# Designing a minibinder against a DUF6265 protein

An aspartate sits in a surface loop of our target, a DUF6265 domain-containing protein from Pseudomonadota. Beside that loop, strands carry a patch of hydrophobic side chains. The starting binder has 89 residues and approaches this site with an N-terminal loop and two helices.

Target sequence: MRRTLLTLGLLTAAGVSAAPPAASDLAPLAWLAGCWARDGADAGSGEQWSTPAGGTMFGIGRTVKGGRTVGFEFMQLRRQDDGALAFIAWPGGQDRTAFRAIRISAEEARFENLDNDFPQRVIYRRDGDTRLLARIEGAIGDPGKAVDFPMTRVACDTAPLPR

Starting binder: PSLDDPGENLDSPANQQRFADRFRELARQLLALLANPGSDPEVAQRVYNILAKYARRAQGHPELKELMPEEATAKAMADLKKRLDRFKQ

In silico complex, binder last:
Amino acid sequence: MRRTLLTLGLLTAAGVSAAPPAASDLAPLAWLAGCWARDGADAGSGEQWSTPAGGTMFGIGRTVKGGRTVGFEFMQLRRQDDGALAFIAWPGGQDRTAFRAIRISAEEARFENLDNDFPQRVIYRRDGDTRLLARIEGAIGDPGKAVDFPMTRVACDTAPLPR
Amino acid sequence: PSLDDPGENLDSPANQQRFADRFRELARQLLALLANPGSDPEVAQRVYNILAKYARRAQGHPELKELMPEEATAKAMADLKKRLDRFKQ
């Protein structure tokens, strides 16, 4: 008998609203914070991610070729209005695309949007504290297509502290 | 990471051609799914939804007029919708 409640607390749902998630809801993703240089790419190519705060992490991606920024995107990790954790990409000059979390572990975050043509999955996997593999994948339309973005942690640009 | 979305940069003729080619490729994939009775209707619906997104974006880009003529594109989408609806019955 699972009374329990099953009970669940079903009745407790009445009148209870979820407060917006605190920064700790993103704790399994906090390792992503900091600056990352894209391996084998022109200097300046990579990603920056804020530490969790206010229920969000903000990211910026940049692609440099021939000494020029040729692409950039603003990114977020946050819960959407329906409560699902999402990776949200906003490439320069384009609309936002949201990918819902389908698996979050200590070493890997996987996000998916099957209504997008490509990619349909965005994946961040850590390798210790100094390396990550970012990956985008197809699924329904291009089930074998994937692009890997290996990256190495670097110091972020900062101004010196006043003395 | 960098998202490779062919509908997002239609300023160049090469990207316009890739966009139109991808639309036709997805249309062929949907027709193949609908010709196979064992196909998953949810997968077919999702491919149709992707095609509809391409068709909508083409409406906002007159430079695609020759590659994806509005009348022919709308007719193809209407036909695919009818086939999808029949398949899901």

Every structure and outcome here is a model's prediction, and experiments might disagree. Each design carries two mutations in the binder and is compared with the running best, initially the starting binder.

## Design 1

Would Arg22 to Tyr and Ile50 to Arg tighten or loosen the grip on the target?

Result: Loosen it, the model predicts. In the starting binder, Arg22 on helix 1 forms salt bridges with target Asp117 and Asp142, while Ile50 on helix 2 rests against target Asp115, Asn116 and Asp117. The variant has no reliable placement, so either mutation could be responsible.

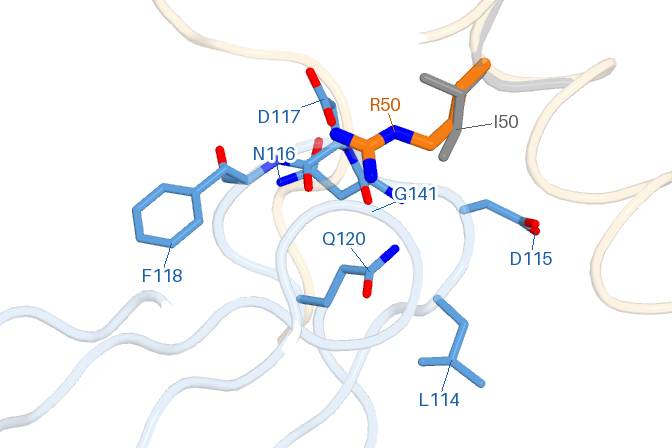
Ile50 to Arg overlaid on the earlier pose near target Asp115, Asn116 and Asp117, with the old side chain gray, the new one orange and the target blue. Here and below, any dashes link polar atoms that lie close in one sampled model; the text follows the consensus of the predictions, so the two can differ.

## Design 2

Gain, loss or no change from Arg22 to Asn and Tyr54 to Asn?

Result: A predicted loss. Tyr54 on helix 2 hydrogen-bonds to target Asp117, which Arg22 also holds. Short, neutral asparagines probably cannot stand in for these partners, though the pose is too uncertain to tell.

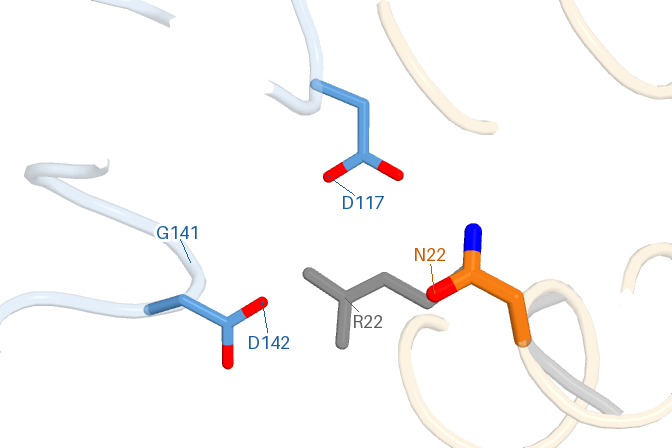
Arg22 to Asn overlaid on the earlier pose, with target Asp117 and Asp142.

## Design 3

Do Leu3 to Gly and Pro6 to Asn hurt or help binding?

Result: They help in the model, and this becomes the running best. In the N-terminal loop, Gly3 gives up leucine's packing against target Ala89, Pro91, Phe99 and Pro119. However, Asn6 hydrogen-bonds to target Asp117, and binder Ser2 now bonds to target Glu73. A more flexible loop may reach these polar partners more easily.

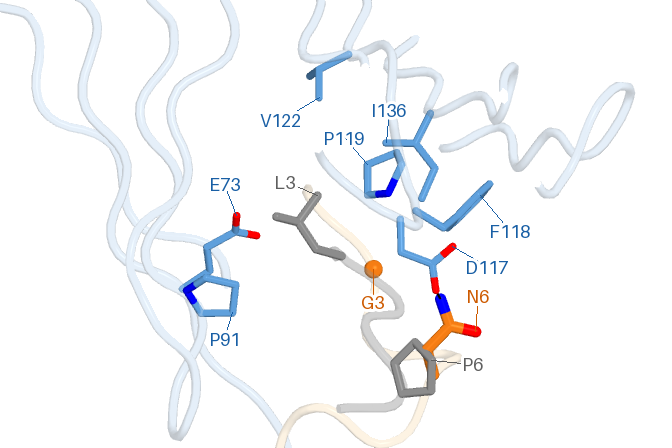
Leu3 to Gly and Pro6 to Asn, with target Glu73, Pro91, Asp117 and Pro119.

## Design 4

Is binding preserved with Gln29 to Tyr and Arg46 to Lys?

Result: No, predicted binding is reduced. On helix 2, Lys46 keeps arginine's salt bridge to target Asp115 and its packing on Leu114 and Ile140. On helix 1, Tyr29 loses glutamine's hydrogen bond to the target's Gly141 backbone, and binder Arg57 lets go of target Gly93. These losses may contribute.

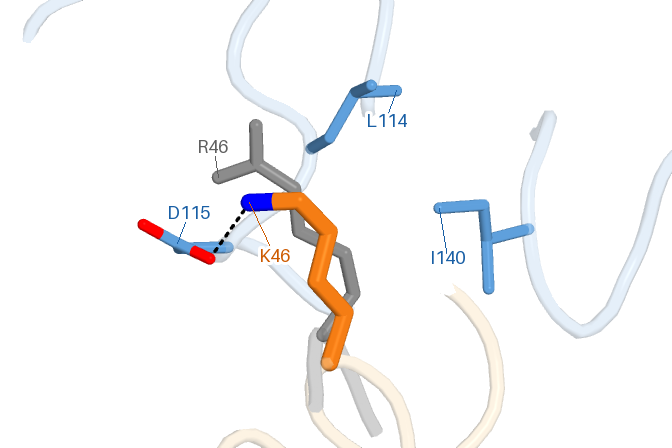
Arg46 to Lys, with target Leu114, Asp115 and Ile140.

## Design 5

Would Ser2 to Tyr and Arg22 to Lys tighten or loosen the grip?

Result: Loosen it greatly, by prediction. Ser2's hydroxyl bond to target Glu73 and Arg22's salt bridges are both at stake. Lysine keeps the charge but lacks arginine's broad hydrogen-bonding group. With no dependable pose, neither mutation can be singled out.

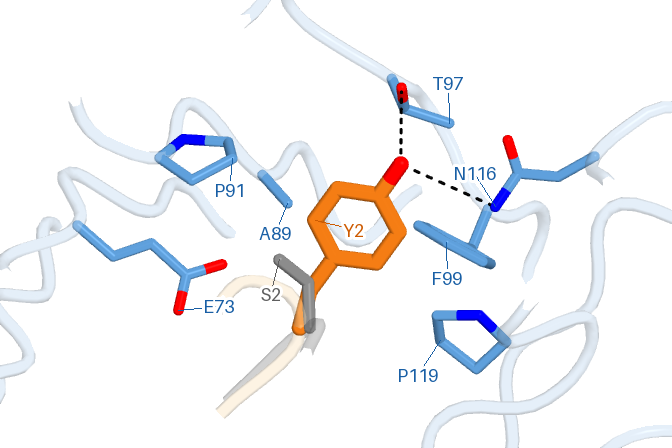
Ser2 to Tyr, with target Glu73, Pro91, Thr97 and Phe99.

## Design 6

Gain, loss or no change from Ser2 to Trp and Arg46 to Leu?

Result: A large predicted loss. Tryptophan puts a very bulky ring where serine bonded to target Glu73, and leucine cannot form a salt bridge with target Asp115. Either could matter, and the model finds no convincing pose.

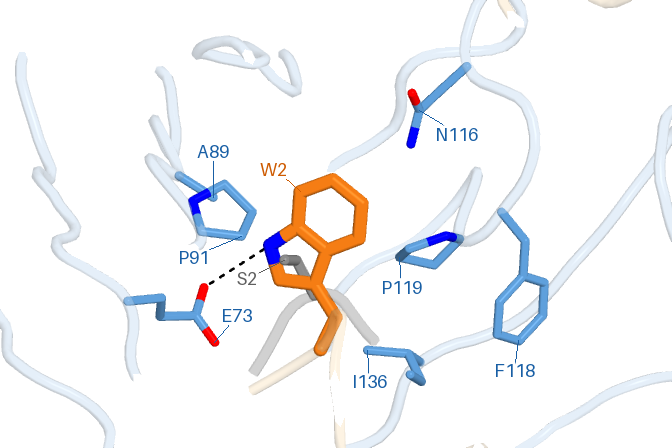
Ser2 to Trp, with target Glu73, Pro91 and Phe118.

## Design 7

Do Glu8 to Met and Gln29 to Phe hurt or help?

Result: They help predicted binding, and both join the running best. Glu8, in the N-terminal loop, lay close to the like charge of target Asp117, whereas neutral Met8 just brushes target Gln94. Phe29 trades a hydrogen bond for packing against target Gly141. Less repulsion and added packing could both contribute.

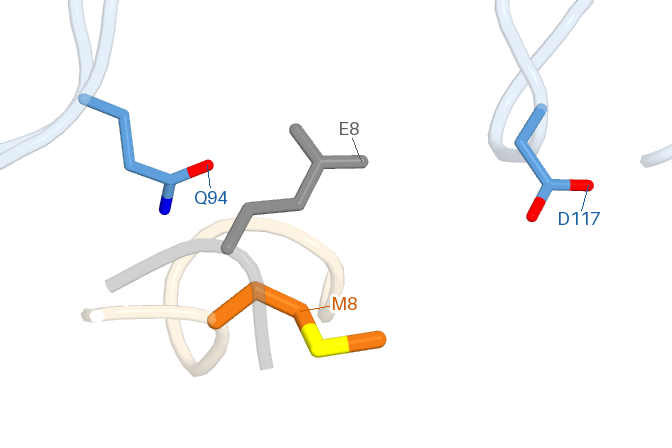
Glu8 to Met, with target Gln94 and Asp117.

## Design 8

Is binding preserved with Phe29 to Ile and Asn49 to Gln?

Result: No, it falls sharply in the model. Ile29 hardly reaches target Gly141, and Gln49 on helix 2 loses asparagine's hydrogen bond to target Asp115. Even one extra methylene may misplace an amide.

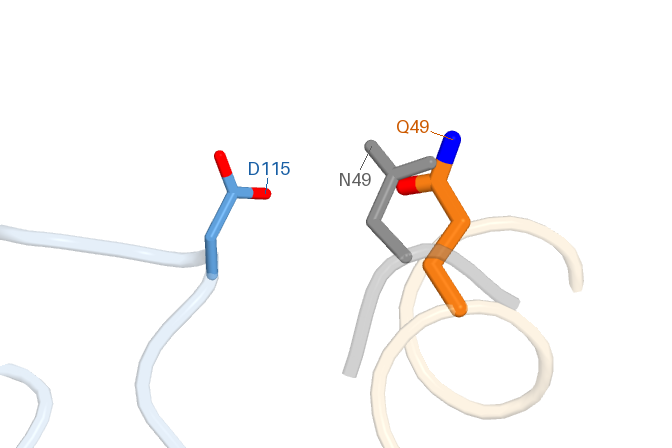
Asn49 to Gln, with target Asp115.

## Design 9

Would Asp5 to Asn and Asn6 to Pro tighten or loosen the grip?

Result: Neither, likely, as predicted binding is about the same. Asn5 gains a hydrogen bond to the target's Phe118 backbone, while binder Phe29 comes off target Gly141, perhaps cancelling the benefit. Position 6 has no lasting contact in either design. The running best stays.

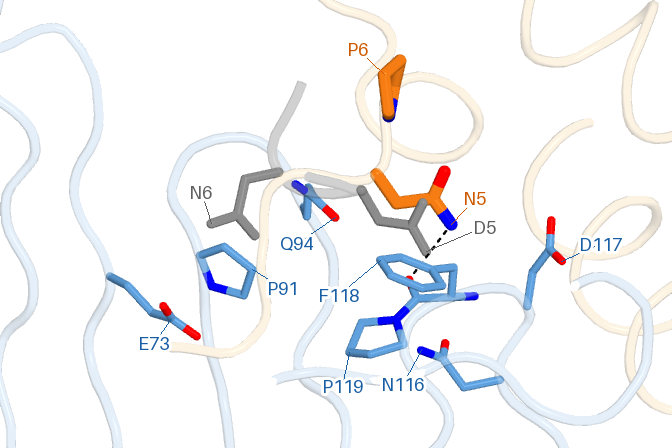
Asp5 to Asn and Asn6 to Pro, with target Gln94, Asp117 and Phe118.

## Design 10

Gain, loss or no change from Arg46 to Pro and Lys53 to Asn?

Result: A large computed loss. On helix 2, the salt bridge to target Asp115 and Lys53's hydrogen bond to target Asn116 both disappear. The binder sits differently, with Pro46 against target Phe72. Proline may also distort the helix.

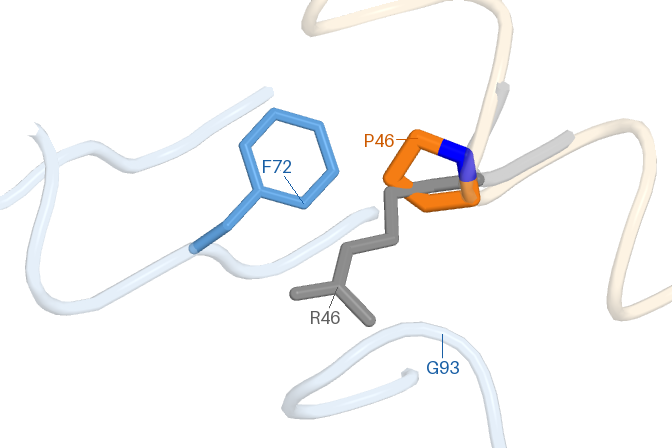
Arg46 to Pro, with the old binder overlaid on the new pose, near target Phe72 and Gly93.

## Design 11

Do Gly7 to Ala and Arg46 to Ile hurt or help?

Result: They hurt badly in the prediction. Loop position 7 only grazes target Gln94 either way, but Ile46 ends up against target Phe72 in a different pose. As with leucine and proline, the missing charge opposite target Asp115 is a plausible cause.

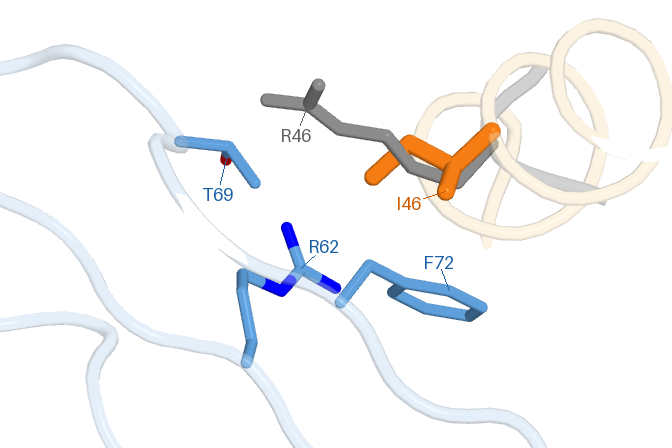
Arg46 to Ile, with the old binder overlaid on the new pose, near target Arg62, Thr69 and Phe72.

## Design 12

Is binding preserved with Ser2 to Tyr and Val43 to Gln?

Result: Preserved and improved, the model says, making this the running best. Tyr2 covers target Ala89, Pro91, Phe99 and Pro119, the patch Leu3 once occupied, and hydrogen-bonds to target Thr97. Gln43 on helix 2 loses valine's faint touch on target Ile140.

The pose shifts: binder Gly3 bonds to target Glu73, Asp4 engages target Arg38 and Thr63, and Arg22 releases target Asp142. Tyrosine's ring and hydroxyl seem well suited here, which casts suspicion on Lys22 in design 5.

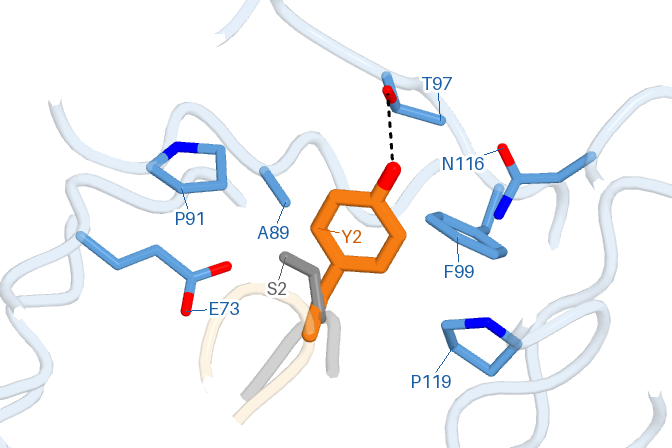
Ser2 to Tyr, with target Ala89, Pro91, Thr97, Phe99 and Pro119.

## Design 13

Would Asn6 to Asp and Arg22 to Lys tighten or loosen the grip?

Result: Loosen it greatly, in the model. Asp6 loses the hydrogen bond that Asn6 now makes to target Gln94. Lys22 keeps the salt bridge to target Asp117 but drops arginine's bond to the Ile140 backbone, and binder Asp4 and Leu26 lose contacts too. Charge alone may not suffice at position 22.

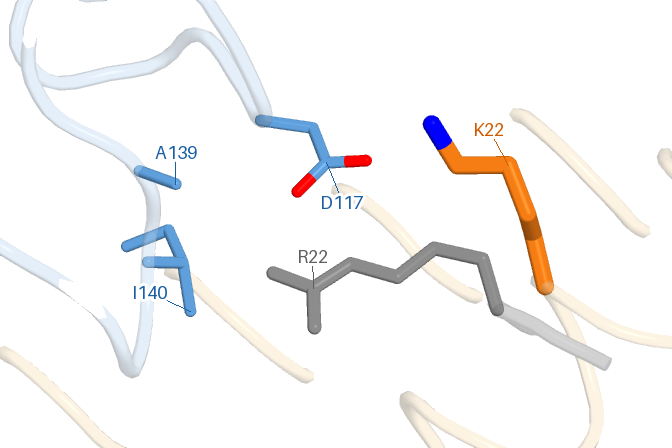
Arg22 to Lys, with target Asp117, Ala139 and Ile140.

## Design 14

Gain, loss or no change from Asp4 to Ser and Asn9 to Asp?

Result: A predicted loss. Ser4 still touches target Phe149 but offers nothing in place of the salt bridge to Arg38 or the hydrogen bond to Thr63. Asp9 drifts from target Gln94, and binder Tyr2 leaves target Thr97. The whole loop appears less securely seated.

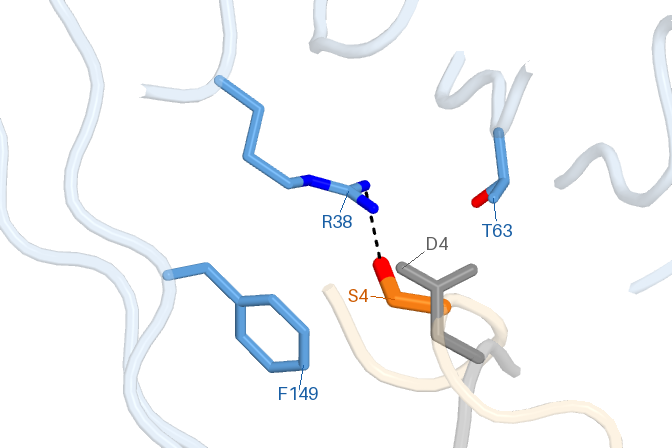
Asp4 to Ser, with target Arg38, Thr63 and Phe149.

## Design 15

Do Met8 to Leu and Arg57 to Asn hurt or help?

Result: They hurt predicted binding substantially. Leu8 still lies against target Gln94 and adds a backbone hydrogen bond. Asn57 on helix 2 loses arginine's bond to the target's Gly93 backbone, and binder Tyr2 leaves target Thr97. These changes do not clearly explain so large a drop.

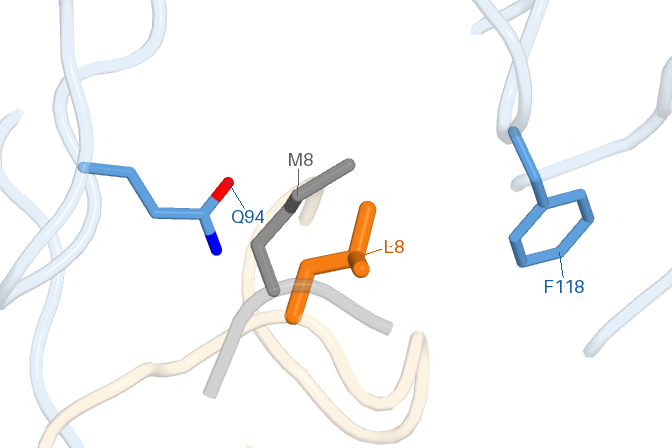
Met8 to Leu, with target Gln94 and Phe118.

## Design 16

Is binding preserved with Asp4 to Val and Arg57 to Phe?

Result: Preserved and improved by prediction, so both enter the running best. Val4 gives up aspartate's polar bonds but, unlike serine, packs against target Arg38 as well as Phe149. Phe57 only skims target Gly93, so arginine's bond there looks dispensable. Binder Lys53 bonds to target Asn116, and Tyr54 settles against target Asp117. The credit cannot be divided.

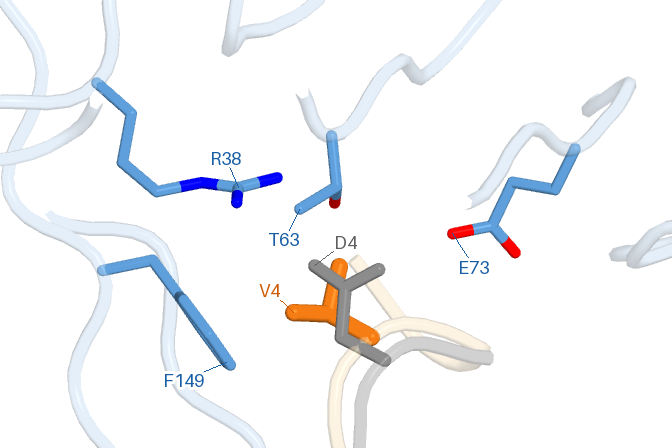
Asp4 to Val, with target Arg38, Thr63 and Phe149.

## Design 17

Would Arg22 to Glu and Ile50 to Leu tighten or loosen the grip?

Result: Loosen it greatly, the model predicts. No trustworthy pose emerges. Glutamate would face target Asp117 with a like charge, the likelier problem, though leucine may also upset Ile50's fit against target Asp115, Asn116, Asp117 and Ile140.

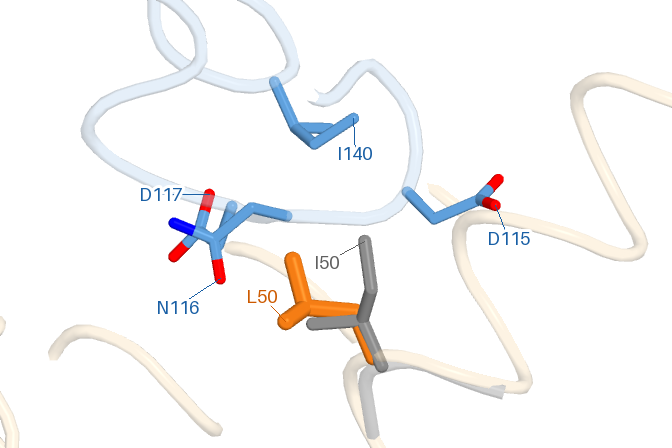
Ile50 to Leu overlaid on the earlier pose, with target Asp115, Asn116, Asp117 and Ile140.

## Design 18

Gain, loss or no change from Tyr2 to Lys and Leu26 to Ile?

Result: A large predicted loss. Lys2 abandons the ring's packing and the bond to target Thr97, making only glancing contacts as the pose shifts. On helix 1, Ile26 keeps target Ile140 but loses Asp117. A charged side chain probably suits the hydrophobic patch poorly.

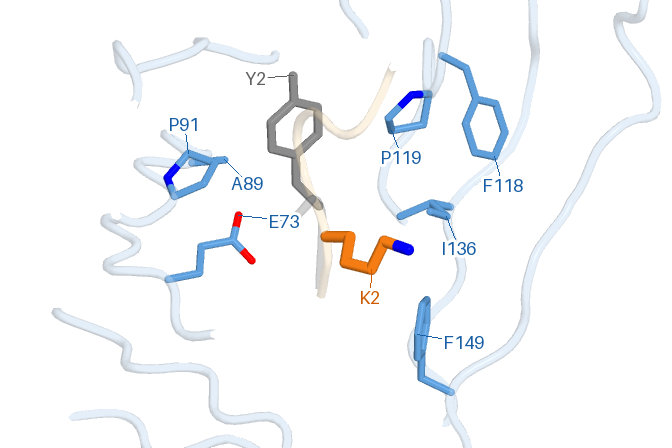
Tyr2 to Lys, with target Glu73, Ala89, Pro91 and Pro119.

## What this target wants

Design 16 is the overall best, carrying the mutations from designs 3, 7, 12 and 16. It is predicted to bind far better than the start, with a confidently modelled interface.

Final binder: PYGVDNGMNLDSPANQQRFADRFRELARFLLALLANPGSDPEQAQRVYNILAKYARFAQGHPELKELMPEEATAKAMADLKKRLDRFKQ

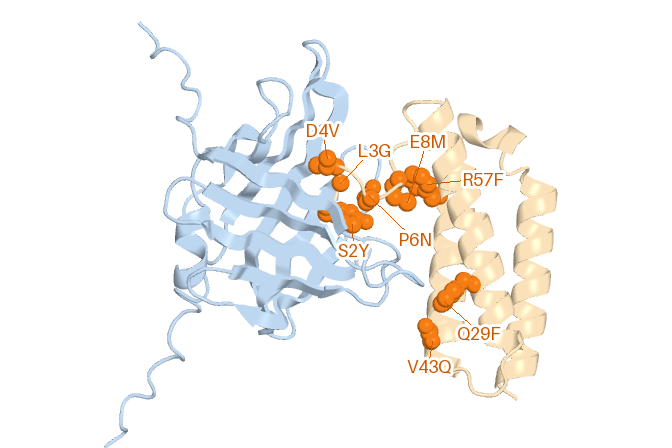
The final complex, with the target pale blue, the binder pale orange and side chains that differ from the start as orange spheres.

In the binder's N-terminal loop, the predictions favor tyrosine at position 2, covering the hydrophobic patch and bonding to target Thr97. Pro1 and Val4 supply nonpolar packing around target Phe149, and Gly3 offers its backbone to target Glu73. Neutral Asn6 and Met8 meet target Gln94.

On the helices, they favor positive and hydrogen-bonding partners for the target's acidic loop: Arg22 and Tyr54 for Asp117, Arg46 for Asp115, and Lys53 for Asn116. Binder Leu26, Phe29 and Ile50 add hydrophobic packing around target Ile140.

The predictions argue against acidic side chains near target Asp117, lysine at binder position 2, and replacing Arg22 or Arg46, especially with a loss of positive charge. Because mutations always came in pairs, each of these preferences remains an inference.